The surface this binder covers is a patchwork of helices, strands and loops, with aromatic side chains lying among charged and polar ones. It belongs to an antibiotic biosynthesis monooxygenase from Rhodospirillaceae, and the binder is a 116-residue nanobody that reaches it through three loops, CDR1, CDR2 and CDR3.

Target sequence: MFVAMNRFKVLADQAPAFEAIWRGREGRLGRQPGFLSFHLLRGPAAEGHVLYVSHACWRTEADFEAWAHSEAFAAAHRNGGQTRALLSEGPQFEGFTVVLTEGEDGSA

Starting nanobody: EVQLQASGGGLVQAGGSLRLSCAASRSISHFLRTGWYRQAPGKQRELVASIIFSGSTYYPDSVKGRFAISRDNAENTVYLQMNSLKPEDTAVYYCNTYLSIDNQFWGQGTQVTVSS

A model of the two together, with the target as the first chain:
Amino acid sequence: MFVAMNRFKVLADQAPAFEAIWRGREGRLGRQPGFLSFHLLRGPAAEGHVLYVSHACWRTEADFEAWAHSEAFAAAHRNGGQTRALLSEGPQFEGFTVVLTEGEDGSA
Amino acid sequence: EVQLQASGGGLVQAGGSLRLSCAASRSISHFLRTGWYRQAPGKQRELVASIIFSGSTYYPDSVKGRFAISRDNAENTVYLQMNSLKPEDTAVYYCNTYLSIDNQFWGQGTQVTVSS
């Protein structure tokens, strides 16, 4: 399993606007091969910003890479930059391979 | 804010080679995707190469085997090596980058002209 994260330092007075833009998006990842889940996470406030993380789970890194090169990726980002003015600095992408999973049944 | 500077275009004879450069104003090691597009007069802009954070690359069939995208993180630069150029490759070439899902930037275009 592969986890793709984007970290956003959102200006504190722009946090409602940031969330509104994300809530207004059409969900598109559910049709992509290997997509599992998406969450937009709100973190703590600190020094004039609130941390947000987009958190997406993929069955494999190869599935994520195929999407990241695709026209579906480009279409999803065609209006990219709508949130840029709301950030104190540019977002940061991070990718992670899952090395341990524990479910509700306690299997780990 | 990211600024992108595309360069390396010019006039070349068919069968020749050019190397385009896309220099970024900051570190490129965290870029989600960097791509090269081209647009000929009267045509839509089309993707000709992309490279993502992992180093994985993609090319459409029209340029596969002739074009190679690469990056140099130490120089904050993404390159497009174009070999076996054809008159049909004549276009303005643009680079763009996505820092994340919602944050993309475009460079200025550089003209590539391939004469027969």

All structures and binding outcomes here are computed, and none has been measured. Numbering runs sequentially along each chain, without an antibody scheme. Mutations are always in the nanobody, and each variant is built on and compared with the current lead, initially the starting design.

## Positions 54, 56 and 105

Does Ser54Leu + Ser56Ala + Phe105Tyr at least match the starting design? No, it is predicted to fall short. In CDR2, Ser54 and Ser56 hydrogen-bond to the target's Glu65 and His69 respectively, while Phe105 in CDR3 rests against the target's Arg84. Losing both serine hydroxyls may be the cost, but the variant has no reliable modelled placement to confirm it.

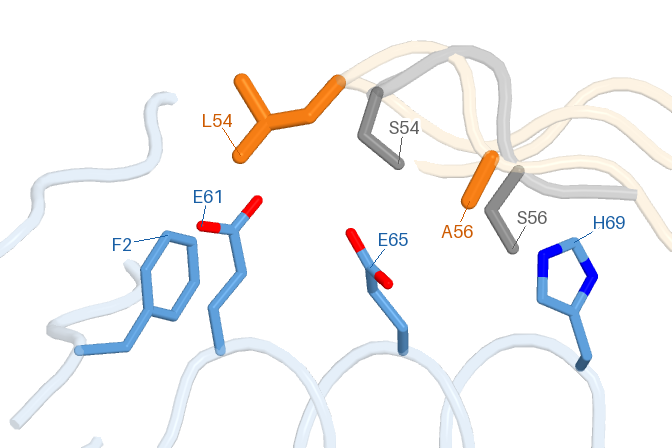
Ser54Leu and Ser56Ala near the target's Glu65 and His69, with old side chains gray, new ones orange and target residues blue. Only one of the repeated predictions is pictured each time, with dashes for its possible hydrogen bonds; the text follows the consensus of the predictions, so the two can differ.

## Positions 56 and 102

What would Ser56Leu + Asp102Glu do to binding? It is predicted to weaken sharply. Leucine cannot make Ser56's side-chain hydrogen bond, and glutamate lengthens the CDR3 side chain that forms a salt bridge with the target's Arg25. Either could matter, and how this variant sits is uncertain.

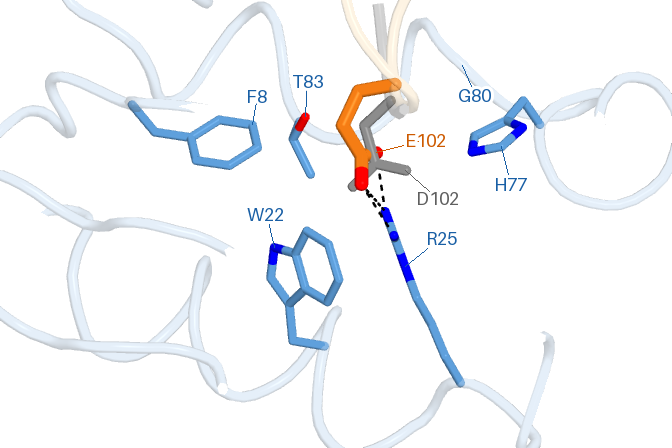
Asp102Glu with the target's Arg25, His77, Gly80 and Thr83.

## Position 52

What is the binding consequence of Ile52Leu? Greatly enhanced predicted binding, making this the current lead. Both side chains lie against the target's Glu65, Ala68 and His69, but leucine branches farther from the backbone and may fit that helix better. Elsewhere, the binder's Ser56, Ile101 and Asp102 gain contacts with the target's Glu65, Trp22 and Gly80 respectively.

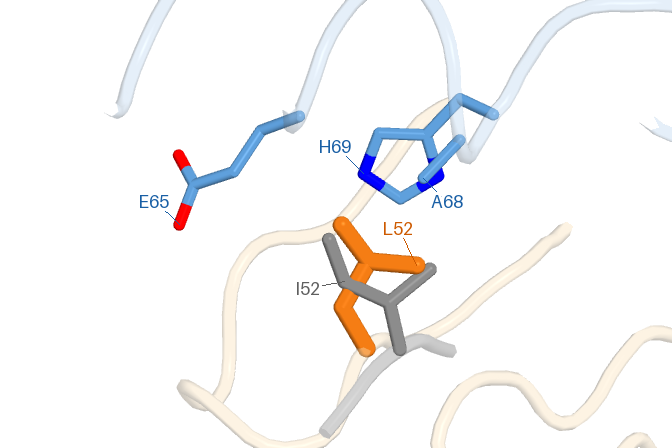
Ile52Leu beside the target's Glu65, Ala68 and His69.

## Position 53

Phe53Arg: keep, cut or indifferent? Cut, as predicted binding worsens. This CDR2 phenylalanine nestles among the target's Phe2, Phe64 and Phe93. Arginine trades that packing for a hydrogen bond to the Phe93 backbone, apparently poor compensation in such a greasy spot.

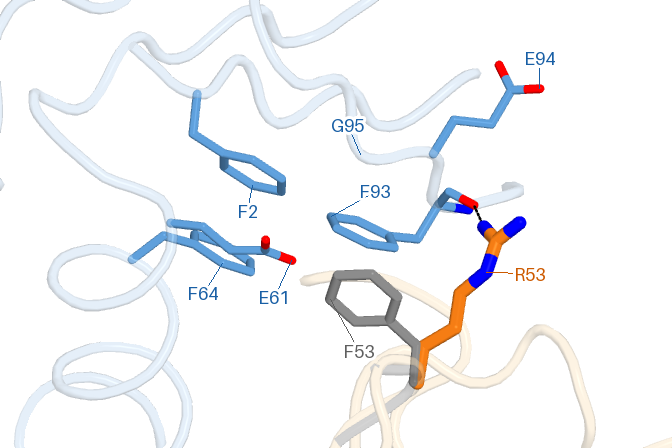
Phe53Arg among the target's Phe2, Phe64 and Phe93.

## Positions 98 and 100

Does Tyr98Trp + Ser100Ala tend to improve or spoil binding? It improves it in the predictions and becomes the current lead. Tyr98 in CDR3 touches the target's Phe73, and the broader tryptophan also covers Ala74 and His77. Alanine gives up Ser100's hydrogen bond to the backbone of the target's Pro91 but stays against Pro91, Gln92 and Phe93. The mutations arrive together, so neither can claim the credit.

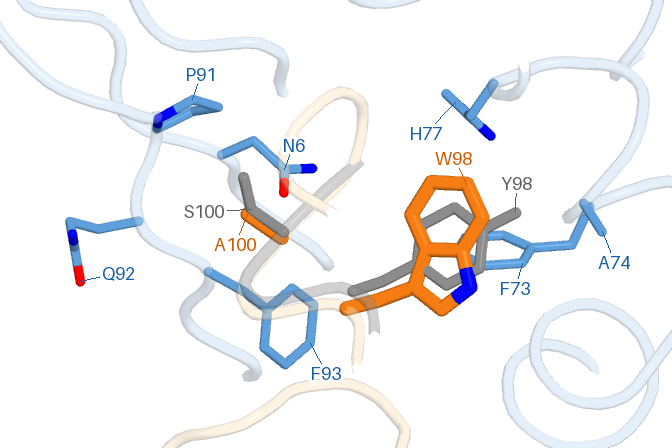
Tyr98Trp and Ser100Ala with the target's Phe73, Ala74, His77, Pro91 and Phe93.

## Positions 30, 57 and 99

Is His30Lys + Thr57Leu + Leu99Pro at least as good as the current lead? Yes, it is predicted to surpass it, and all three mutations carry forward. The contacts hardly explain why: Lys30 and Pro99 only graze the target's Phe93, and Leu57 its His69. Elsewhere, the binder's Asp102 gains a hydrogen bond to the target's His77, while its Asn103 loses one to the Pro91 backbone.

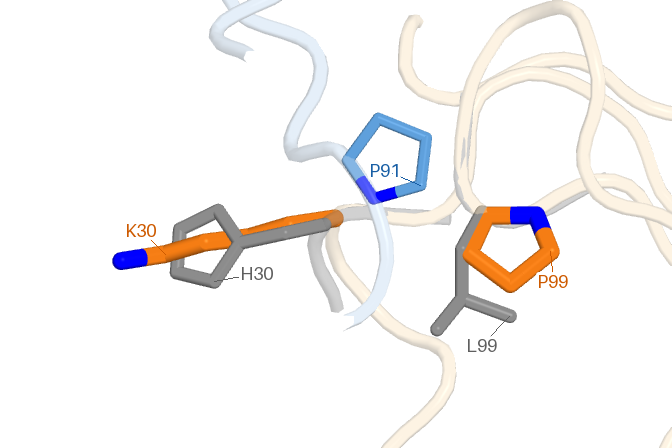
Leu99Pro and His30Lys, shown with the target's Pro91.

## Positions 32 and 50

Suppose Leu32Ile + Ser50Tyr goes in: what happens? Binding would likely weaken a great deal. Leu32 in CDR1 meets the target's Phe64, Phe73 and Phe93, and isoleucine misses Phe64. In CDR2, tyrosine merely leans on the target's His69 where Ser50 made a hydrogen bond, and its bulk may crowd the helix.

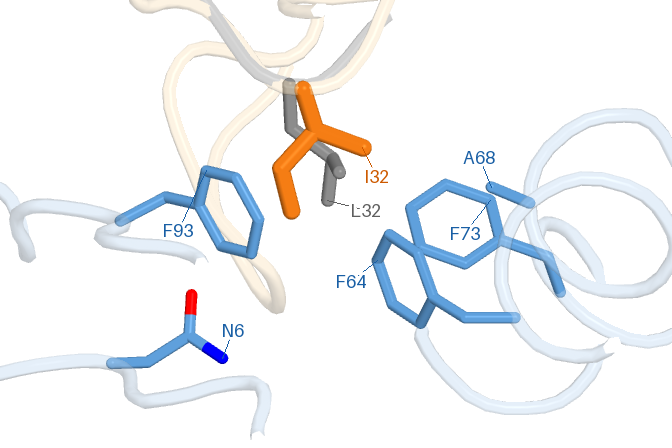
Leu32Ile near the target's Phe64, Phe73 and Phe93.

## Positions 33, 53 and 58

What does Arg33Ile + Phe53Tyr + Tyr58Phe mean for binding? Reduced binding, by prediction. Arg33 in CDR1 hydrogen-bonds to the target's backbone at Ala68, His69 and Ser70, which isoleucine's side chain cannot do. Tyr53 gains a hydrogen bond to the target's Glu61 but leaves Phe2, while Phe58 stays against His69. Losing the arginine is a plausible cause, though it is not isolated.

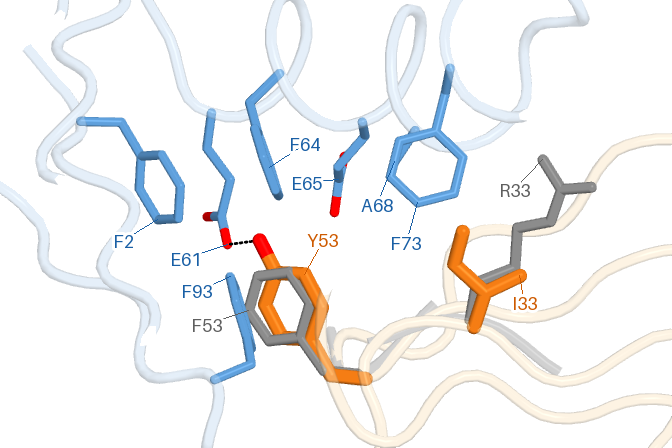
Phe53Tyr and Arg33Ile with the target's Phe2, Glu61, Ala68 and Phe73.

## Positions 54 and 58

What is the call on Ser54Asn + Tyr58Leu? Indifferent: predicted binding is flat, so the current lead stays. Asparagine preserves Ser54's hydrogen bond to the target's Glu65 and adds one to Glu61. Leucine takes over Tyr58's contact with the target's His69, suggesting that a ring is optional there.

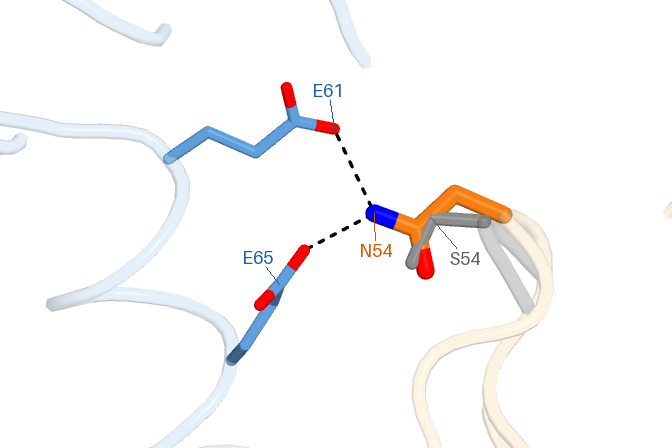
Ser54Asn beside the target's Glu61 and Glu65.

## Positions 100 and 102

Does Ala100Leu + Asp102Thr help or harm binding? It is expected to harm it. Leu100 lies against the target's Gly90 and Pro91, abandoning Gln92 and Phe93. Thr102 finds new neighbours but loses aspartate's salt bridge to the target's Arg25 and hydrogen bond to His77. The binder's Leu32 and Phe53 also shed aromatic contacts, hinting at a wider shift.

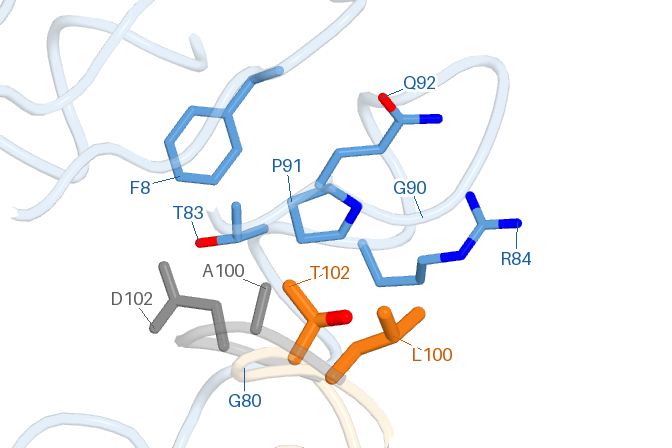
Asp102Thr and Ala100Leu with the target's Thr83, Arg84, Gly90 and Pro91.

## Another look at position 52

Does Leu52Arg hold its own against the current lead? No, it falls far short in the predictions. A long, charged side chain replaces the leucine fitted against the target's Glu65, Ala68 and His69. No dependable arrangement emerges, but the inference is that compact shape matters more here than a possible charge pairing with Glu65.

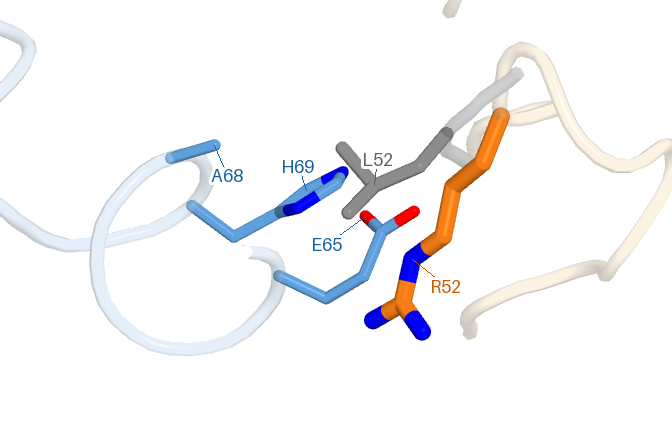
Leu52Arg near the target's Glu65, Ala68 and His69.

## Position 98 on its own

What would happen with Trp98Leu? Predicted binding drops steeply. Leucine still touches the target's Phe73, Ala74 and His77, but offers less surface than tryptophan's flat rings. The binder's Leu32 and Phe53 both lose the target's Phe64, and a new salt bridge from Asp102 to the target's Arg84 does not compensate. The large ring may help seat the whole nanobody.

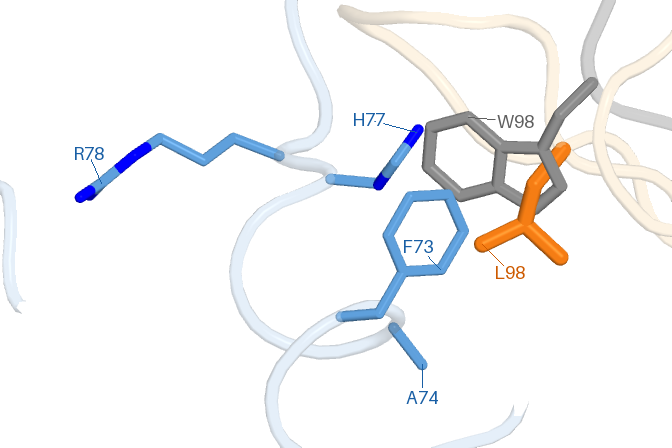
Trp98Leu against the target's Phe73, Ala74 and His77.

## Position 99

How does Pro99Ser affect binding? Predicted binding is essentially unaltered, and proline stays. Proline brushes the target's Phe93, and serine just as lightly brushes Pro91 and Phe93. Proline's rigidity therefore seems unnecessary at this point in CDR3.

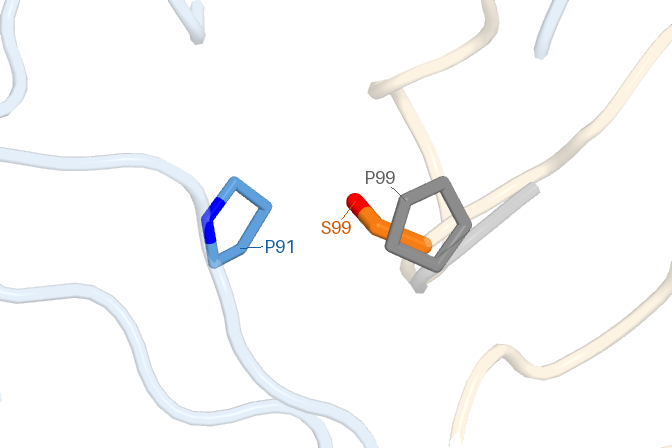
Pro99Ser near the target's Pro91.

## Positions 33, 52 and 100

Keep, cut or shrug at Arg33Val + Leu52Lys + Ala100Ile? Cut, because predicted binding is much worse. The variant removes Arg33's means of hydrogen-bonding to the target backbone, puts a charge at 52 and enlarges the alanine beside the target's Pro91. Each is suspect, but its placement is too uncertain to apportion blame.

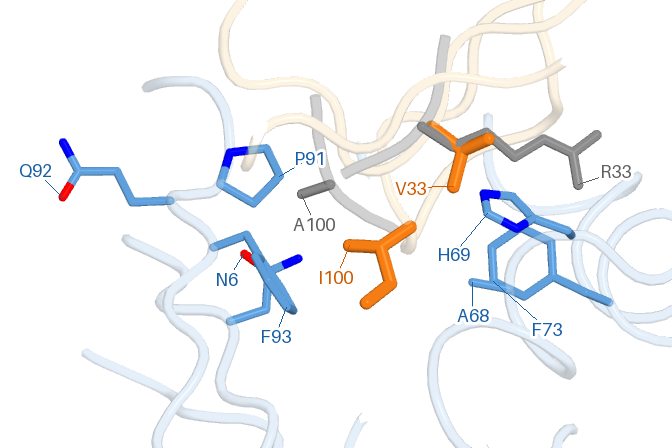
Ala100Ile and Arg33Val with the target's Ala68, His69, Pro91 and Phe93.

## Positions 98, 100 and 103

Does Trp98Tyr + Ala100Ser + Asn103Asp improve or spoil binding? The predictions say it spoils it. With the starting residues restored, position 98 loses the target's Ala74, and position 100 loses Gln92 and Phe93. Asp103 swaps asparagine's contact with the target's Pro91 for a salt bridge to Arg84, which apparently cannot offset the lost packing.

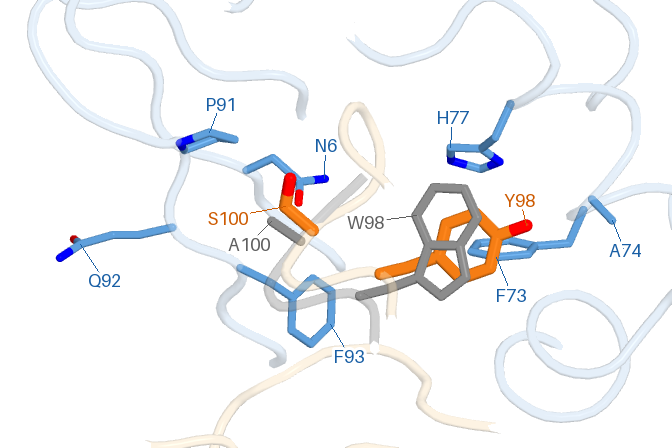
Trp98Tyr and Ala100Ser with the target's Phe73, Ala74, Gln92 and Phe93.

## Positions 54, 56 and 100

Can Ser54Arg + Ser56Lys + Ala100Phe equal the current lead? No, it is predicted to be far weaker. Arg54 forms a salt bridge with the target's Glu61 but loses the hydrogen bond to Glu65, and Lys56 loses the one to His69. Phe100 reaches the target's Asn6 and Phe8, perhaps displacing the binder's Ile101, which lets go of Asn6.

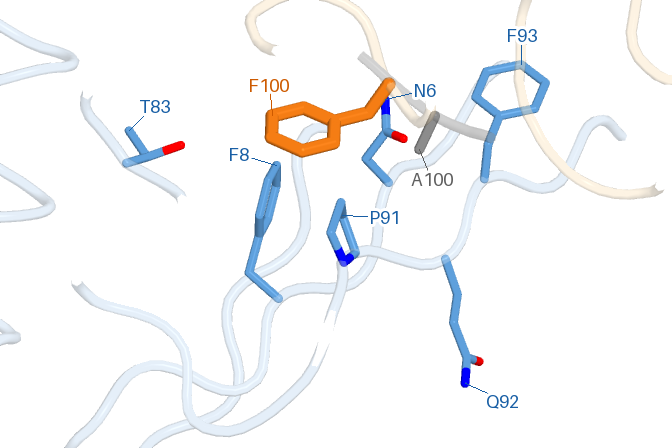
Ala100Phe among the target's Asn6, Phe8, Pro91 and Phe93.

## Position 54 on its own

Suppose Ser54Tyr is introduced: how does binding respond? It would probably weaken. Tyrosine gives up the hydrogen bond to the target's Glu65, instead touching Phe2 and Glu61 and bonding to the Gly95 backbone. The binder's neighbouring Phe53 loses the target's Phe2 and Phe64, so the new ring may intrude on a useful contact.

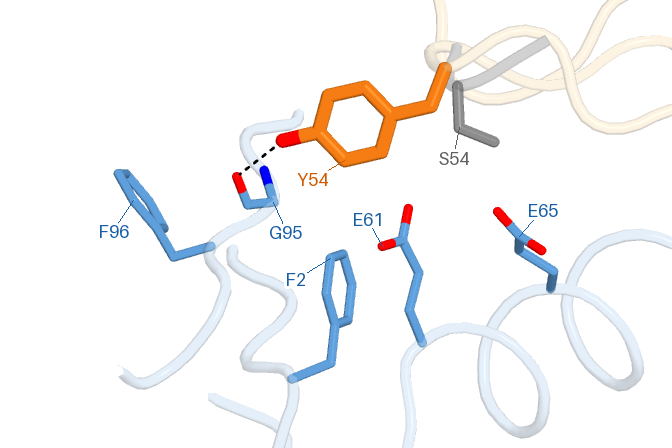
Ser54Tyr with the target's Phe2, Glu61, Glu65 and Gly95.

## Positions 32, 56 and 58

What follows from Leu32Ile + Ser56Asn + Tyr58Trp? Little change in predicted binding, so the current lead stands. Asn56 keeps serine's hydrogen bond to the target's His69, and Trp58 still rests on that histidine. Ile32 again misses the target's Phe64, which points to Ser50Tyr as the likelier cause of the earlier drop with Leu32Ile.

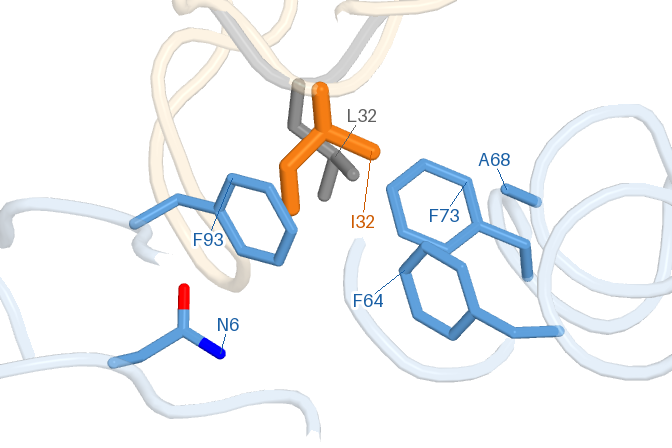
Leu32Ile with the target's Phe64, Phe73 and Phe93.

## Positions 30, 99 and 101

What is the verdict on Lys30Ala + Pro99Trp + Ile101Arg? Cut, since predicted binding worsens greatly. Ile101 sits among the target's Asn6, Phe8, Trp22 and His77, and arginine loses Asn6 and Phe8 while bringing charge into a largely aromatic pocket. Ala30 makes no lasting contact. Trp99 presses on the target's Gly90 and Pro91 as the binder's Ala100 loses Gln92 and Phe93, so the cost may be shared.

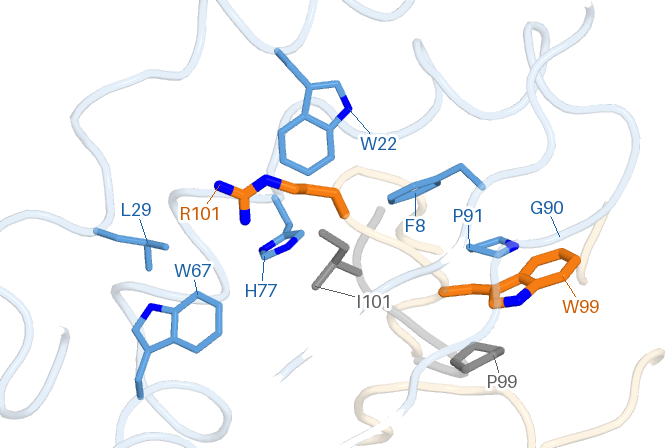
Ile101Arg and Pro99Trp with the target's Phe8, Trp22, His77 and Pro91.

## What this target wants

The best design carries His30Lys + Ile52Leu + Thr57Leu + Tyr98Trp + Leu99Pro + Ser100Ala. It is predicted to bind far better than the start, with a confidently modelled interface.

Its sequence: EVQLQASGGGLVQAGGSLRLSCAASRSISKFLRTGWYRQAPGKQRELVASILFSGSLYYPDSVKGRFAISRDNAENTVYLQMNSLKPEDTAVYYCNTWPAIDNQFWGQGTQVTVSS

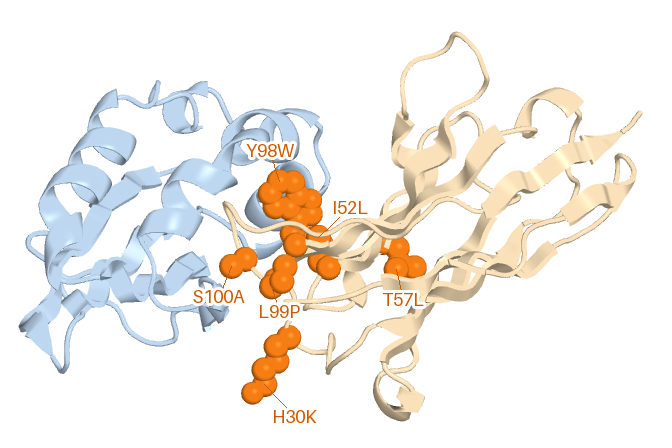
The whole final complex, with the target pale blue, the binder pale orange and side chains that differ from the start as orange spheres.

The predictions favor closely fitted hydrophobic side chains at the core. The clearest cases are the binder's Leu52 against the target's Glu65, Ala68 and His69, its Phe53 among the target's phenylalanines, and its Trp98 over Phe73, Ala74 and His77. Evidence from combined mutations also supports a small alanine at 100 and isoleucine at 101, while 32 appears to accept leucine or isoleucine.

Around that core, they favor small hydrogen-bonding residues: serine at 50, and serine or asparagine at 54 and 56, facing the target's Glu65 and His69. The binder's Arg33, bonded to the target backbone, and Asp102, paired with the target's Arg25, look worth keeping, though neither is tested alone. Position 58 seems to accept varied hydrophobic side chains, and 99 takes proline or serine.

The changes to avoid, on these predictions, are positive charge at 52 or 53, a bulky residue at 54 and leucine in place of Trp98, and probably also bulk at 50 or 100 and charge at 101. A new salt bridge or hydrogen bond is seldom favored when it comes at the expense of existing packing.